Mutations of an antibody Fv designed against a glutaredoxin domain

The target was a eukaryotic glutaredoxin domain-containing protein.

Target sequence: MGITASRSSGPRATMALSKAQAIVDANPVAIFSKTYCPYCTRVKKLFSQLGAKAKVVELDTEEDGDEIQNALAQMTGQRTVPNVFIGGKSIGGSDSTSALHSQGKLVPQLQAVKAL

Starting Fv, with heavy (HC) and light (LC) chains each numbered sequentially: VH: DVQLQESGPSLVKPSQTLSLTCSVTGDLDREDLWSWIRKFPGNRLEYMGYVFDPEFTDYNPSLKSRISITRDTSKNQYYLDLNSVTTEDTATYYCANIVKGYWGQGTLVTVSA VL: DIVLTQSPATLSVTPGNSVSLSCRASQSVSNLLHWYQQKSHESPRLLIKYGRRLESGIPSRFRGRGRGTRFRLSINSVETEDFGMYFCQQVHGVQFTFGGGTKLEIK

Predicted complex (target, then binder):
Amino acid sequence: MGITASRSSGPRATMALSKAQAIVDANPVAIFSKTYCPYCTRVKKLFSQLGAKAKVVELDTEEDGDEIQNALAQMTGQRTVPNVFIGGKSIGGSDSTSALHSQGKLVPQLQAVKAL
Amino acid sequence: DVQLQESGPSLVKPSQTLSLTCSVTGDLDREDLWSWIRKFPGNRLEYMGYVFDPEFTDYNPSLKSRISITRDTSKNQYYLDLNSVTTEDTATYYCANIVKGYWGQGTLVTVSA
Amino acid sequence: DIVLTQSPATLSVTPGNSVSLSCRASQSVSNLLHWYQQKSHESPRLLIKYGRRLESGIPSRFRGRGRGTRFRLSINSVETEDFGMYFCQQVHGVQFTFGGGTKLEIK
């Protein structure tokens, strides 16, 4: 029964979970990304084109990037990048973010957290 | 662990298509780039392109009109097709995951009449 | 297109001495630059990621530094196994170009 708990019990895993949560809590928009990922580039361009401020964490350049990515999977059920948070809540990846925008729901959410 | 191995012809005639296969043991997720790189005589390396997942590829602009990189996940294989080769395409060809630094052993392809 | 210029083209060194290899980018690549070693008849071997991060299994005598357009690879106390080609590669753009290489050879 200790499957999830045993994966999060190491010092590096515990630090990464705290770090991921702190980043998500401290920033109205947080985008966990990899520099080489085309879907991540698409999301970053969308936020830039909207003029929204976002904290971007490029996991491939972070020394603890793998541990942070594992922590994000535990927090959200999604291991893949991009992983986008608005107001401390995950909105998913590239497809989910684009869908919210096409539905006219992305900009109001960004305004609500004062990222616009 | 991931291991990569190139296979294909060692001799191709000008104007033909060079077709190579990269066989991968230990599959990777969709976040990885699978690329082809070549080394010319004189030790110059050239990035040729990558496939990220079936819907995303990118190619060196100098090759874009004649290159295709594809994958078959059921066989754990990635492919290079380079059309209309000339003697200037003589090189050692590598498949590689340049993000994680995995490289095949390389295969020398000579383009000669 | 991002051009990487490596210098010197050839570096002759007596084992035990230290060397420094240069890579200059035509425009900023931030820290998105890797260093490879290639010995004769071998595949390239990744040494340094992201300008400074030493890959697992690479001896600590290798050190990378730099950001933006200027990067260096240092080898303290060169060992006989270190001779060969060294390449820089940028992974900033869509075209992941390589430098022309530096040949490290015994003096």

The structures and binding effects described here, however plausible, were computed rather than measured.

Mutant 1. The HC was mutated from E to Q at position 31 and L to I at position 33, both in CDR-H1. The glutamate had formed a salt bridge with target K34 and hydrogen bonds to target Q69 and the V81 backbone, while the leucine had rested against target Y36. Predicted affinity increased greatly, and this mutant replaced the starting design as the reference. HC Q31 kept the V81 backbone bond and lay against target T80 and V81, and HC I33 stayed on target Y36. Target Y39 lost a hydrogen bond to HC D53 but gained contact with HC P54 and backbone hydrogen bonds from HC E55 and F56. A neutral amide may suit the uncharged T80–V81 stretch better than a carboxylate, although neither mutation was tested alone.

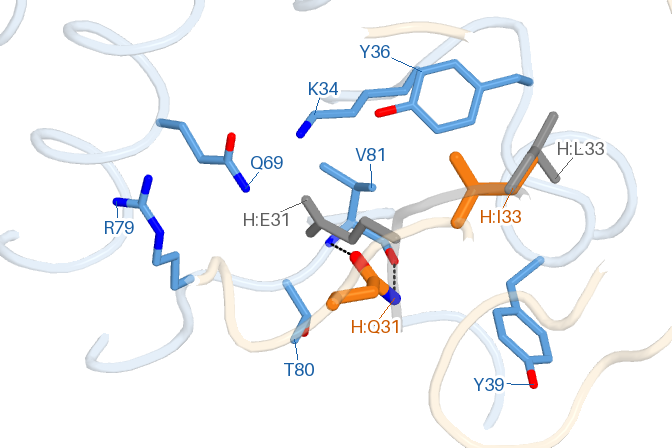
HC E to Q at position 31 and L to I at position 33, with old side chains gray, new ones orange and target residues, including K34, Y36, T80 and V81, blue. Dashes in these pictures mark polar contacts in a single prediction; the text follows the consensus of the predictions, so the two can differ.

Mutant 2. F to G at HC position 52 removed a CDR-H2 ring that had lain across target Y36, C37, P38 and Y39. Predicted affinity decreased. Glycine made no lasting contact and the Fv shifted, losing hydrogen bonds to target Y39 and D60. Salt bridges formed from HC D29 to target K34 and from HC K100 to target D66, though HC D29 also neared the like-charged D66. These ion pairs apparently could not replace the aromatic packing.

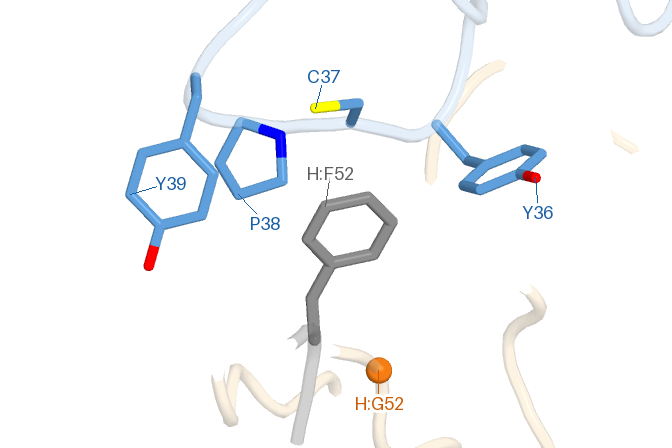
HC F to G at position 52, beside target Y36, C37, P38 and Y39.

Mutant 3. The same ring over target Y36 through Y39 was mutated from F to R at HC position 52. A large decrease in predicted affinity followed. No reliable binding orientation emerged, so new contacts could not be assigned. A flexible, charged side chain was probably a poor match for this largely nonpolar patch.

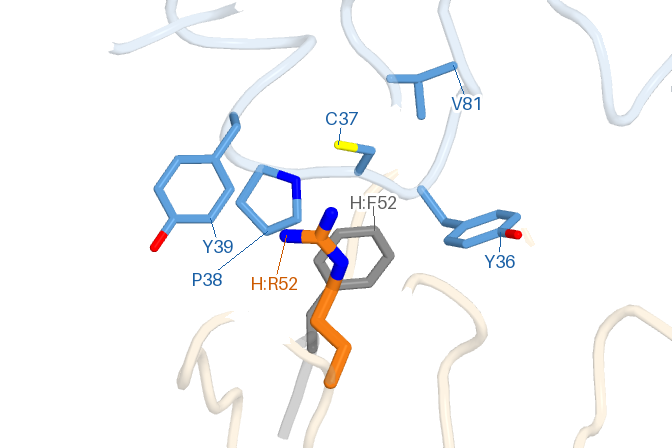
HC F to R at position 52, with target Y36 through Y39 and V81.

Mutant 4. F to L at HC position 56 changed a CDR-H2 residue that had touched target P38 and Y39 and made a backbone hydrogen bond to the latter. The mutation decreased predicted affinity. Leucine still reached P38 and Y39, but the backbone bonds from HC positions 55 and 56 disappeared. A flat ring may have seated the loop against this target helix better than a branched side chain did.

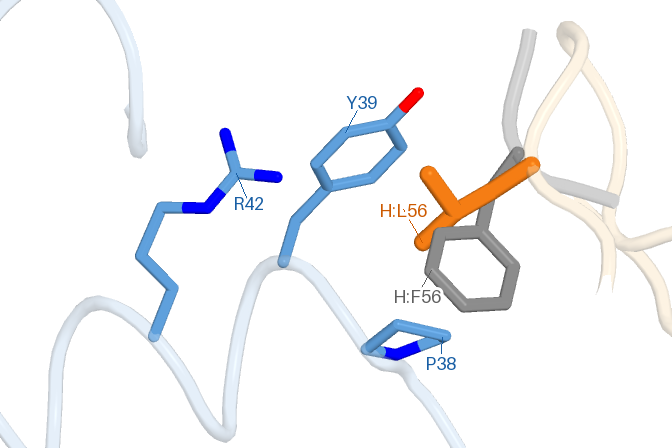
HC F to L at position 56, with target P38, Y39 and R42.

Mutant 5. P to S at HC position 54 replaced a CDR-H2 proline that had leaned on target Y39. Predicted affinity was essentially unchanged, and the reference was retained. Serine made no persistent contact. Target Y39 exchanged its backbone bonds from HC E55 and F56 for new hydrogen bonds with HC D53 and E55, and LC R53 met target E63. The gains and losses seemed to balance.

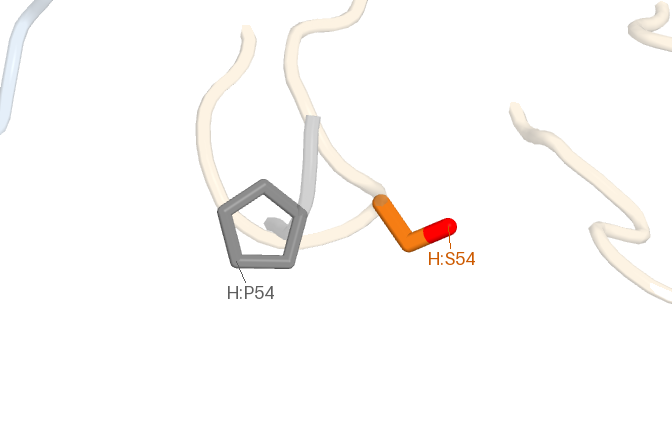
HC P to S at position 54, with the old binder laid onto the new pose and no target residue near enough to draw.

Mutant 6. The HC received F to V at position 52 and E to Q at position 55. The phenylalanine had covered target Y36 through Y39, and the glutamate had made a backbone hydrogen bond to Y39. Predicted affinity decreased sharply. In a shifted pose, HC Q55 hydrogen-bonded to target Y39, but HC V52 had no stable contact and HC F56 lost its backbone bond. Valine, though hydrophobic, was probably too short to span the patch, but its effect was not isolated.

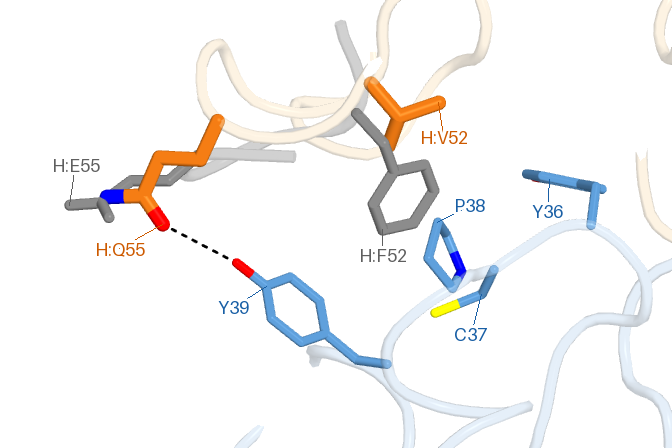
HC F to V at position 52 and E to Q at position 55, with target Y36 through Y39.

Mutant 7. R to G at HC position 30 was paired with F to N at HC position 52. The CDR-H1 arginine had lacked a regular partner in the reference, whereas the phenylalanine had spanned target Y36 through Y39. The pair greatly decreased predicted affinity, and the complex could not be modelled reliably. Replacing the ring with a small polar amide was a likely cause, though glycine may also have loosened CDR-H1.

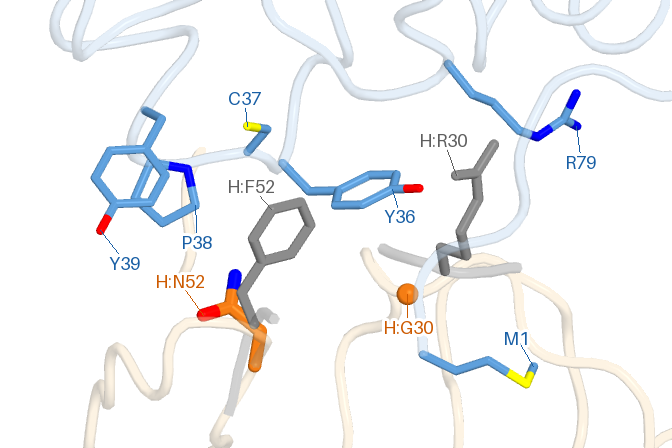
HC F to N at position 52 and R to G at position 30, with target residues including Y36 through Y39 and R79.

Mutant 8. Q to F at HC position 31 replaced the glutamine that had lain against target T80 and V81 and bonded to the V81 backbone. Predicted affinity showed a large decrease. The ring touched only T80, and the backbone bonds from HC E55 and F56 to target Y39 were lost, although LC R53 reached target E63. This site appeared to favor a slender hydrogen-bonding group over hydrophobic bulk.

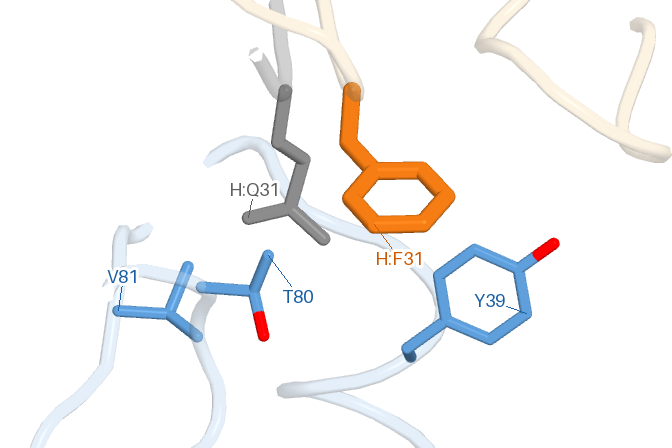
HC Q to F at position 31, with target Y39, T80 and V81.

Mutant 9. F to W at HC position 52 was combined with Y to F at LC position 50, in CDR-L2. The HC ring had covered target Y36 through Y39; the LC tyrosine had rested on target D60 and T61, hydrogen-bonding to the D60 side chain and backbone. Predicted affinity decreased steeply. Both new rings kept their packing partners, but LC F50, lacking a hydroxyl, lost the D60 bonds. Target Y39 gained a bond to HC D53 while losing HC P54 and the backbone bonds from HC E55 and F56. The missing hydroxyl, the bulkier indole or both could have been responsible.

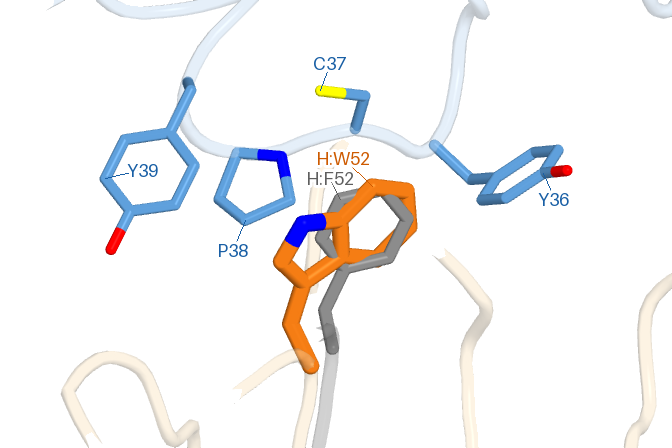
HC F to W at position 52, with target Y36 through Y39.

Mutant 10. F to S at HC position 52 put a small polar residue in place of the ring on target Y36 through Y39. The result was a large decrease in predicted affinity. Serine found no lasting partner, and the backbone bonds from HC E55 and F56 to target Y39 vanished. The phenylalanine thus seemed both to cover the patch and to position the rest of CDR-H2.

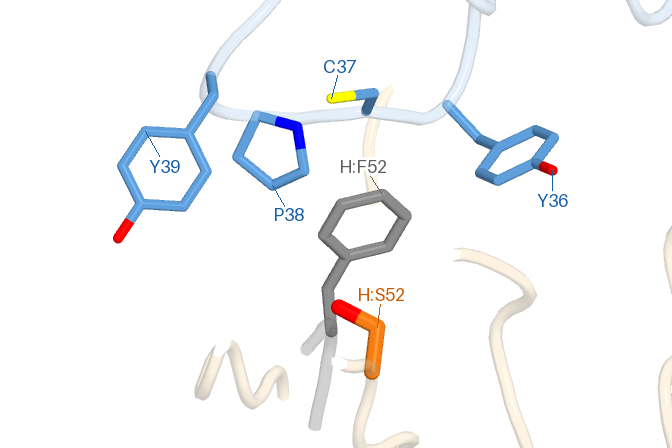
HC F to S at position 52, with target Y36 through Y39.

Mutant 11. The mutations were D to E at HC position 29, in CDR-H1, and F to R at LC position 96, in CDR-L3. The aspartate had formed a salt bridge with target R79, and the phenylalanine had grazed target Y36. Predicted affinity increased, making this mutant the reference. HC E29 had no consistent contact in this model, and LC R96 likewise only brushed Y36. The hydrogen bond to the target D60 backbone passed from LC Y50 to LC R53. These contacts did not explain the gain.

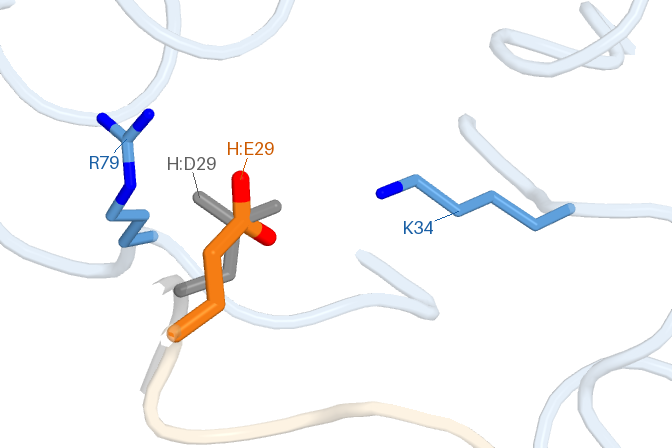
HC D to E at position 29, with target K34 and R79.

Mutant 12. R to E at HC position 30 reversed the charge of a residue with no regular target partner. Predicted affinity stayed about level, and the mutation was not kept. The glutamate touched target T80, while HC Q31 lost its packing against target V81 and HC F56 its backbone bond to target Y39. The sign of the charge here seemed to matter little.

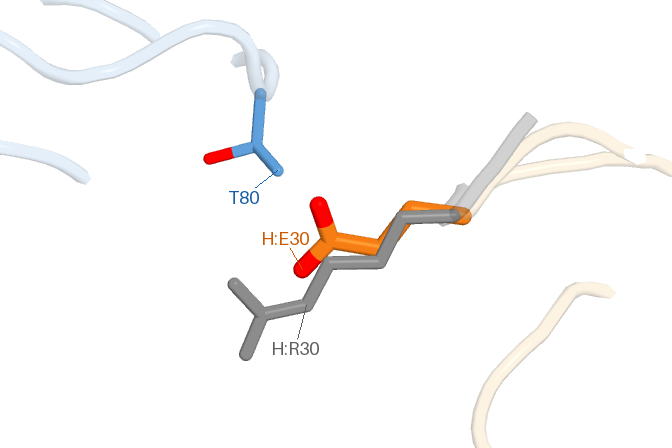
HC R to E at position 30, with target T80.

Mutant 13. The HC was mutated from Y to R at position 50 and F to A at position 52. The CDR-H2 tyrosine had only skimmed target P38, and the phenylalanine had covered target Y36 through Y39. Predicted affinity decreased greatly, with no dependable pose. Loss of the ring at position 52 was a plausible cause, though the added charge may have contributed.

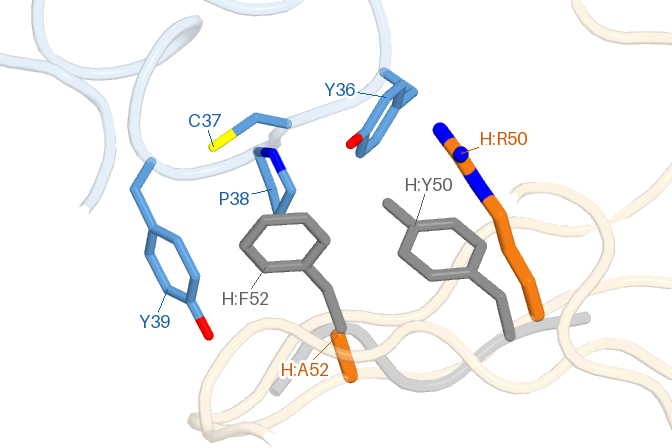
HC F to A at position 52 and Y to R at position 50, with target Y36 through Y39.

Mutant 14. E to P at HC position 29 replaced a glutamate that had shown no persistent target contact. There was a decrease in predicted affinity. Proline also lacked a steady partner, and HC F56 lost its backbone bond to target Y39. Because mutant 12 had lost that bond without penalty, the contacts offered little explanation; proline may have constrained CDR-H1 unfavorably.

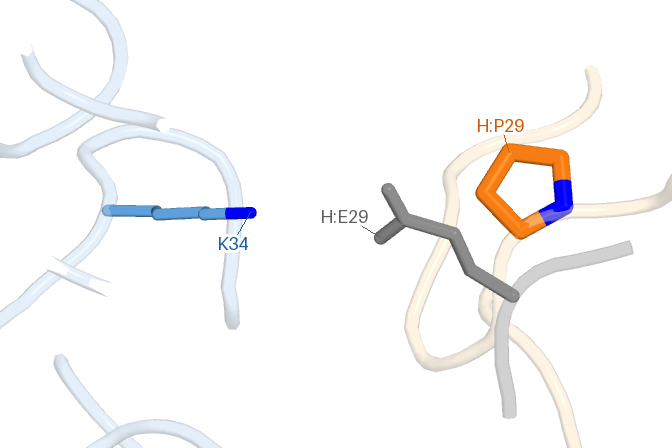
HC E to P at position 29, with target K34.

Mutant 15. V to P at HC position 99 altered a CDR-H3 residue that had sat against target Y36. The mutation increased predicted affinity and was carried into the reference. Proline kept the Y36 contact, and the only other change was that HC Q31 no longer packed against target V81. No new contact accounted for the gain, but proline may have held CDR-H3 in a shape suited to binding.

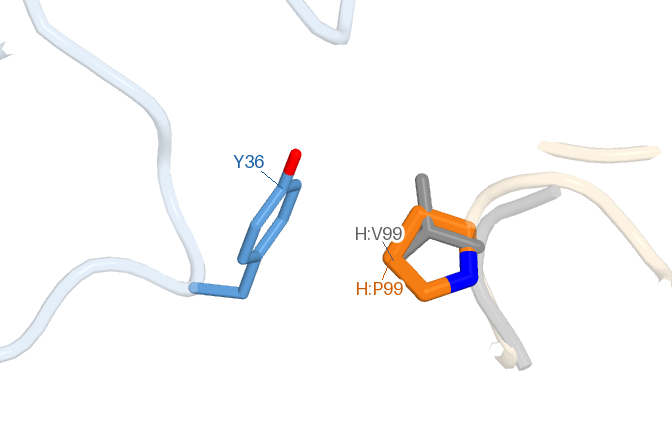
HC V to P at position 99, with target Y36.

Mutant 16. Q to T at LC position 95 changed a CDR-L3 residue that had not regularly engaged the target. Predicted affinity scarcely moved, so the reference stood. Threonine was similarly unengaged, consistent with a position outside the interface.

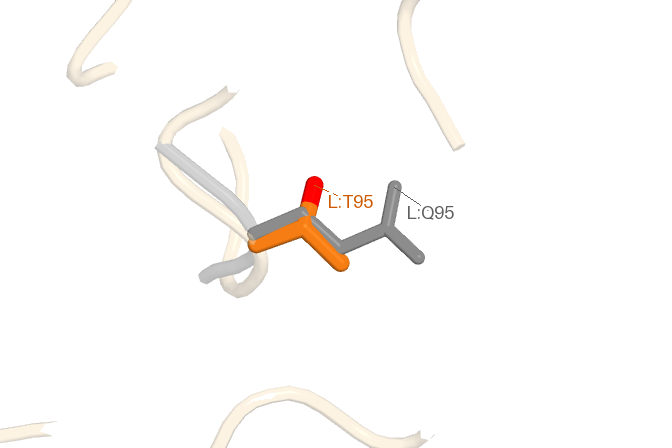
LC Q to T at position 95, with no target residue near enough to draw.

Mutant 17. P to S at HC position 54 was joined by R to Q at LC position 96. The proline had touched target Y39, and the arginine had marginally reached target Y36. Together they decreased predicted affinity. Neither new residue held a contact, although HC D53 and E55 gained hydrogen bonds to Y39. The neutral result of mutant 5 hinted that losing LC R96 mattered, but that test had used an earlier reference.

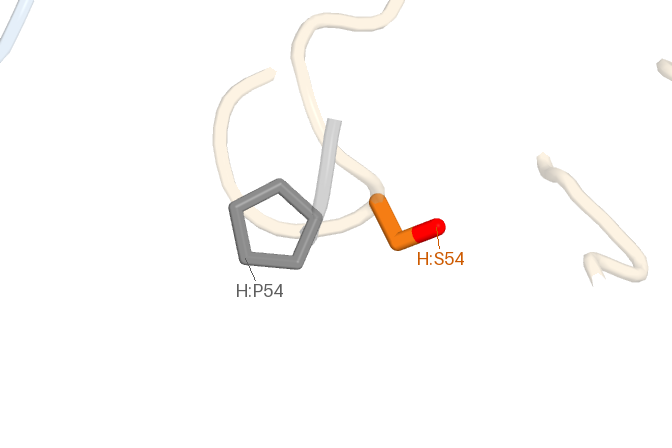
HC P to S at position 54, with the old binder superimposed on the new pose and no target residue within drawing range.

Mutant 18. The LC received Y to R at position 50 and R to I at position 96. The tyrosine had rested on target D60 and T61 and hydrogen-bonded to D60, and the arginine had grazed target Y36. Predicted affinity decreased by a wide margin. The Fv shifted, leaving LC R50 touching only T61 and LC I96 without a stable partner. LC R53 lost its bond to the target D60 backbone, while LC V91 met target Y36. Despite its charge, LC R50 formed no salt bridge with D60, suggesting that the tyrosine's fit mattered more, though either mutation could have contributed.

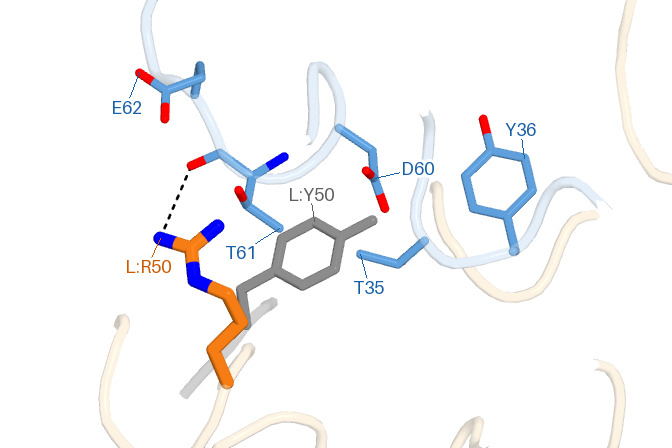
LC Y to R at position 50, with target T35, Y36, D60, T61 and E62.

The best design was mutant 15, whose predicted affinity was greatly increased over the start. It carried HC D to E at position 29, E to Q at position 31, L to I at position 33 and V to P at position 99, with LC F to R at position 96. Its interface was modelled with confidence and included a salt bridge from HC E29 to target R79 that had not been evident in mutant 11.

Final sequence: VH: DVQLQESGPSLVKPSQTLSLTCSVTGDLERQDIWSWIRKFPGNRLEYMGYVFDPEFTDYNPSLKSRISITRDTSKNQYYLDLNSVTTEDTATYYCANIPKGYWGQGTLVTVSA VL: DIVLTQSPATLSVTPGNSVSLSCRASQSVSNLLHWYQQKSHESPRLLIKYGRRLESGIPSRFRGRGRGTRFRLSINSVETEDFGMYFCQQVHGVQRTFGGGTKLEIK

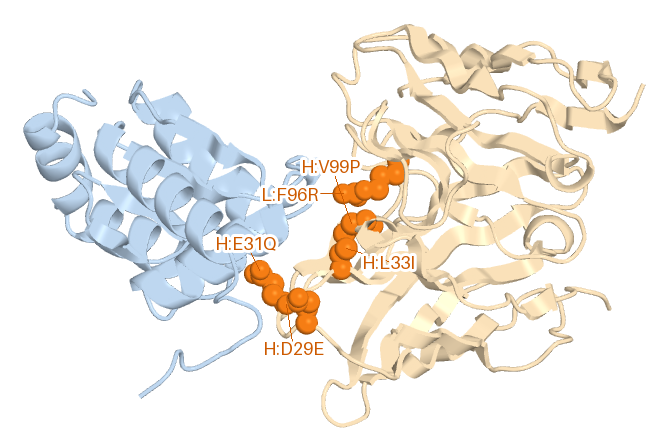
The whole final complex, with the target pale blue, the binder pale orange and side chains that differ from the start as orange spheres.

Overall, the predictions favored a binder that covered target Y36 through Y39 with rings and other nonpolar side chains. Phenylalanine at HC 52 was central, since every mutant that replaced it had decreased predicted affinity. Phenylalanine was preferred to leucine at HC 56, against target P38, Y39 and R42, and proline to valine at HC 99, which flanked target Y36 along with HC I33. Around this core, the models favored glutamine at HC 31 for the target V81 backbone and tyrosine at LC 50 for target D60, supported by LC R53 on the target D60 and T61 backbone and LC L32 on target T35. HC E29 and LC R96 were favored as a pair, while HC 30, HC 54 and LC 95 each tolerated the one mutation tested alone. The predictions argued against small, polar or charged residues at HC 52, phenylalanine at HC 31, proline at HC 29 and, on evidence from double mutants only, replacing the tyrosine at LC 50.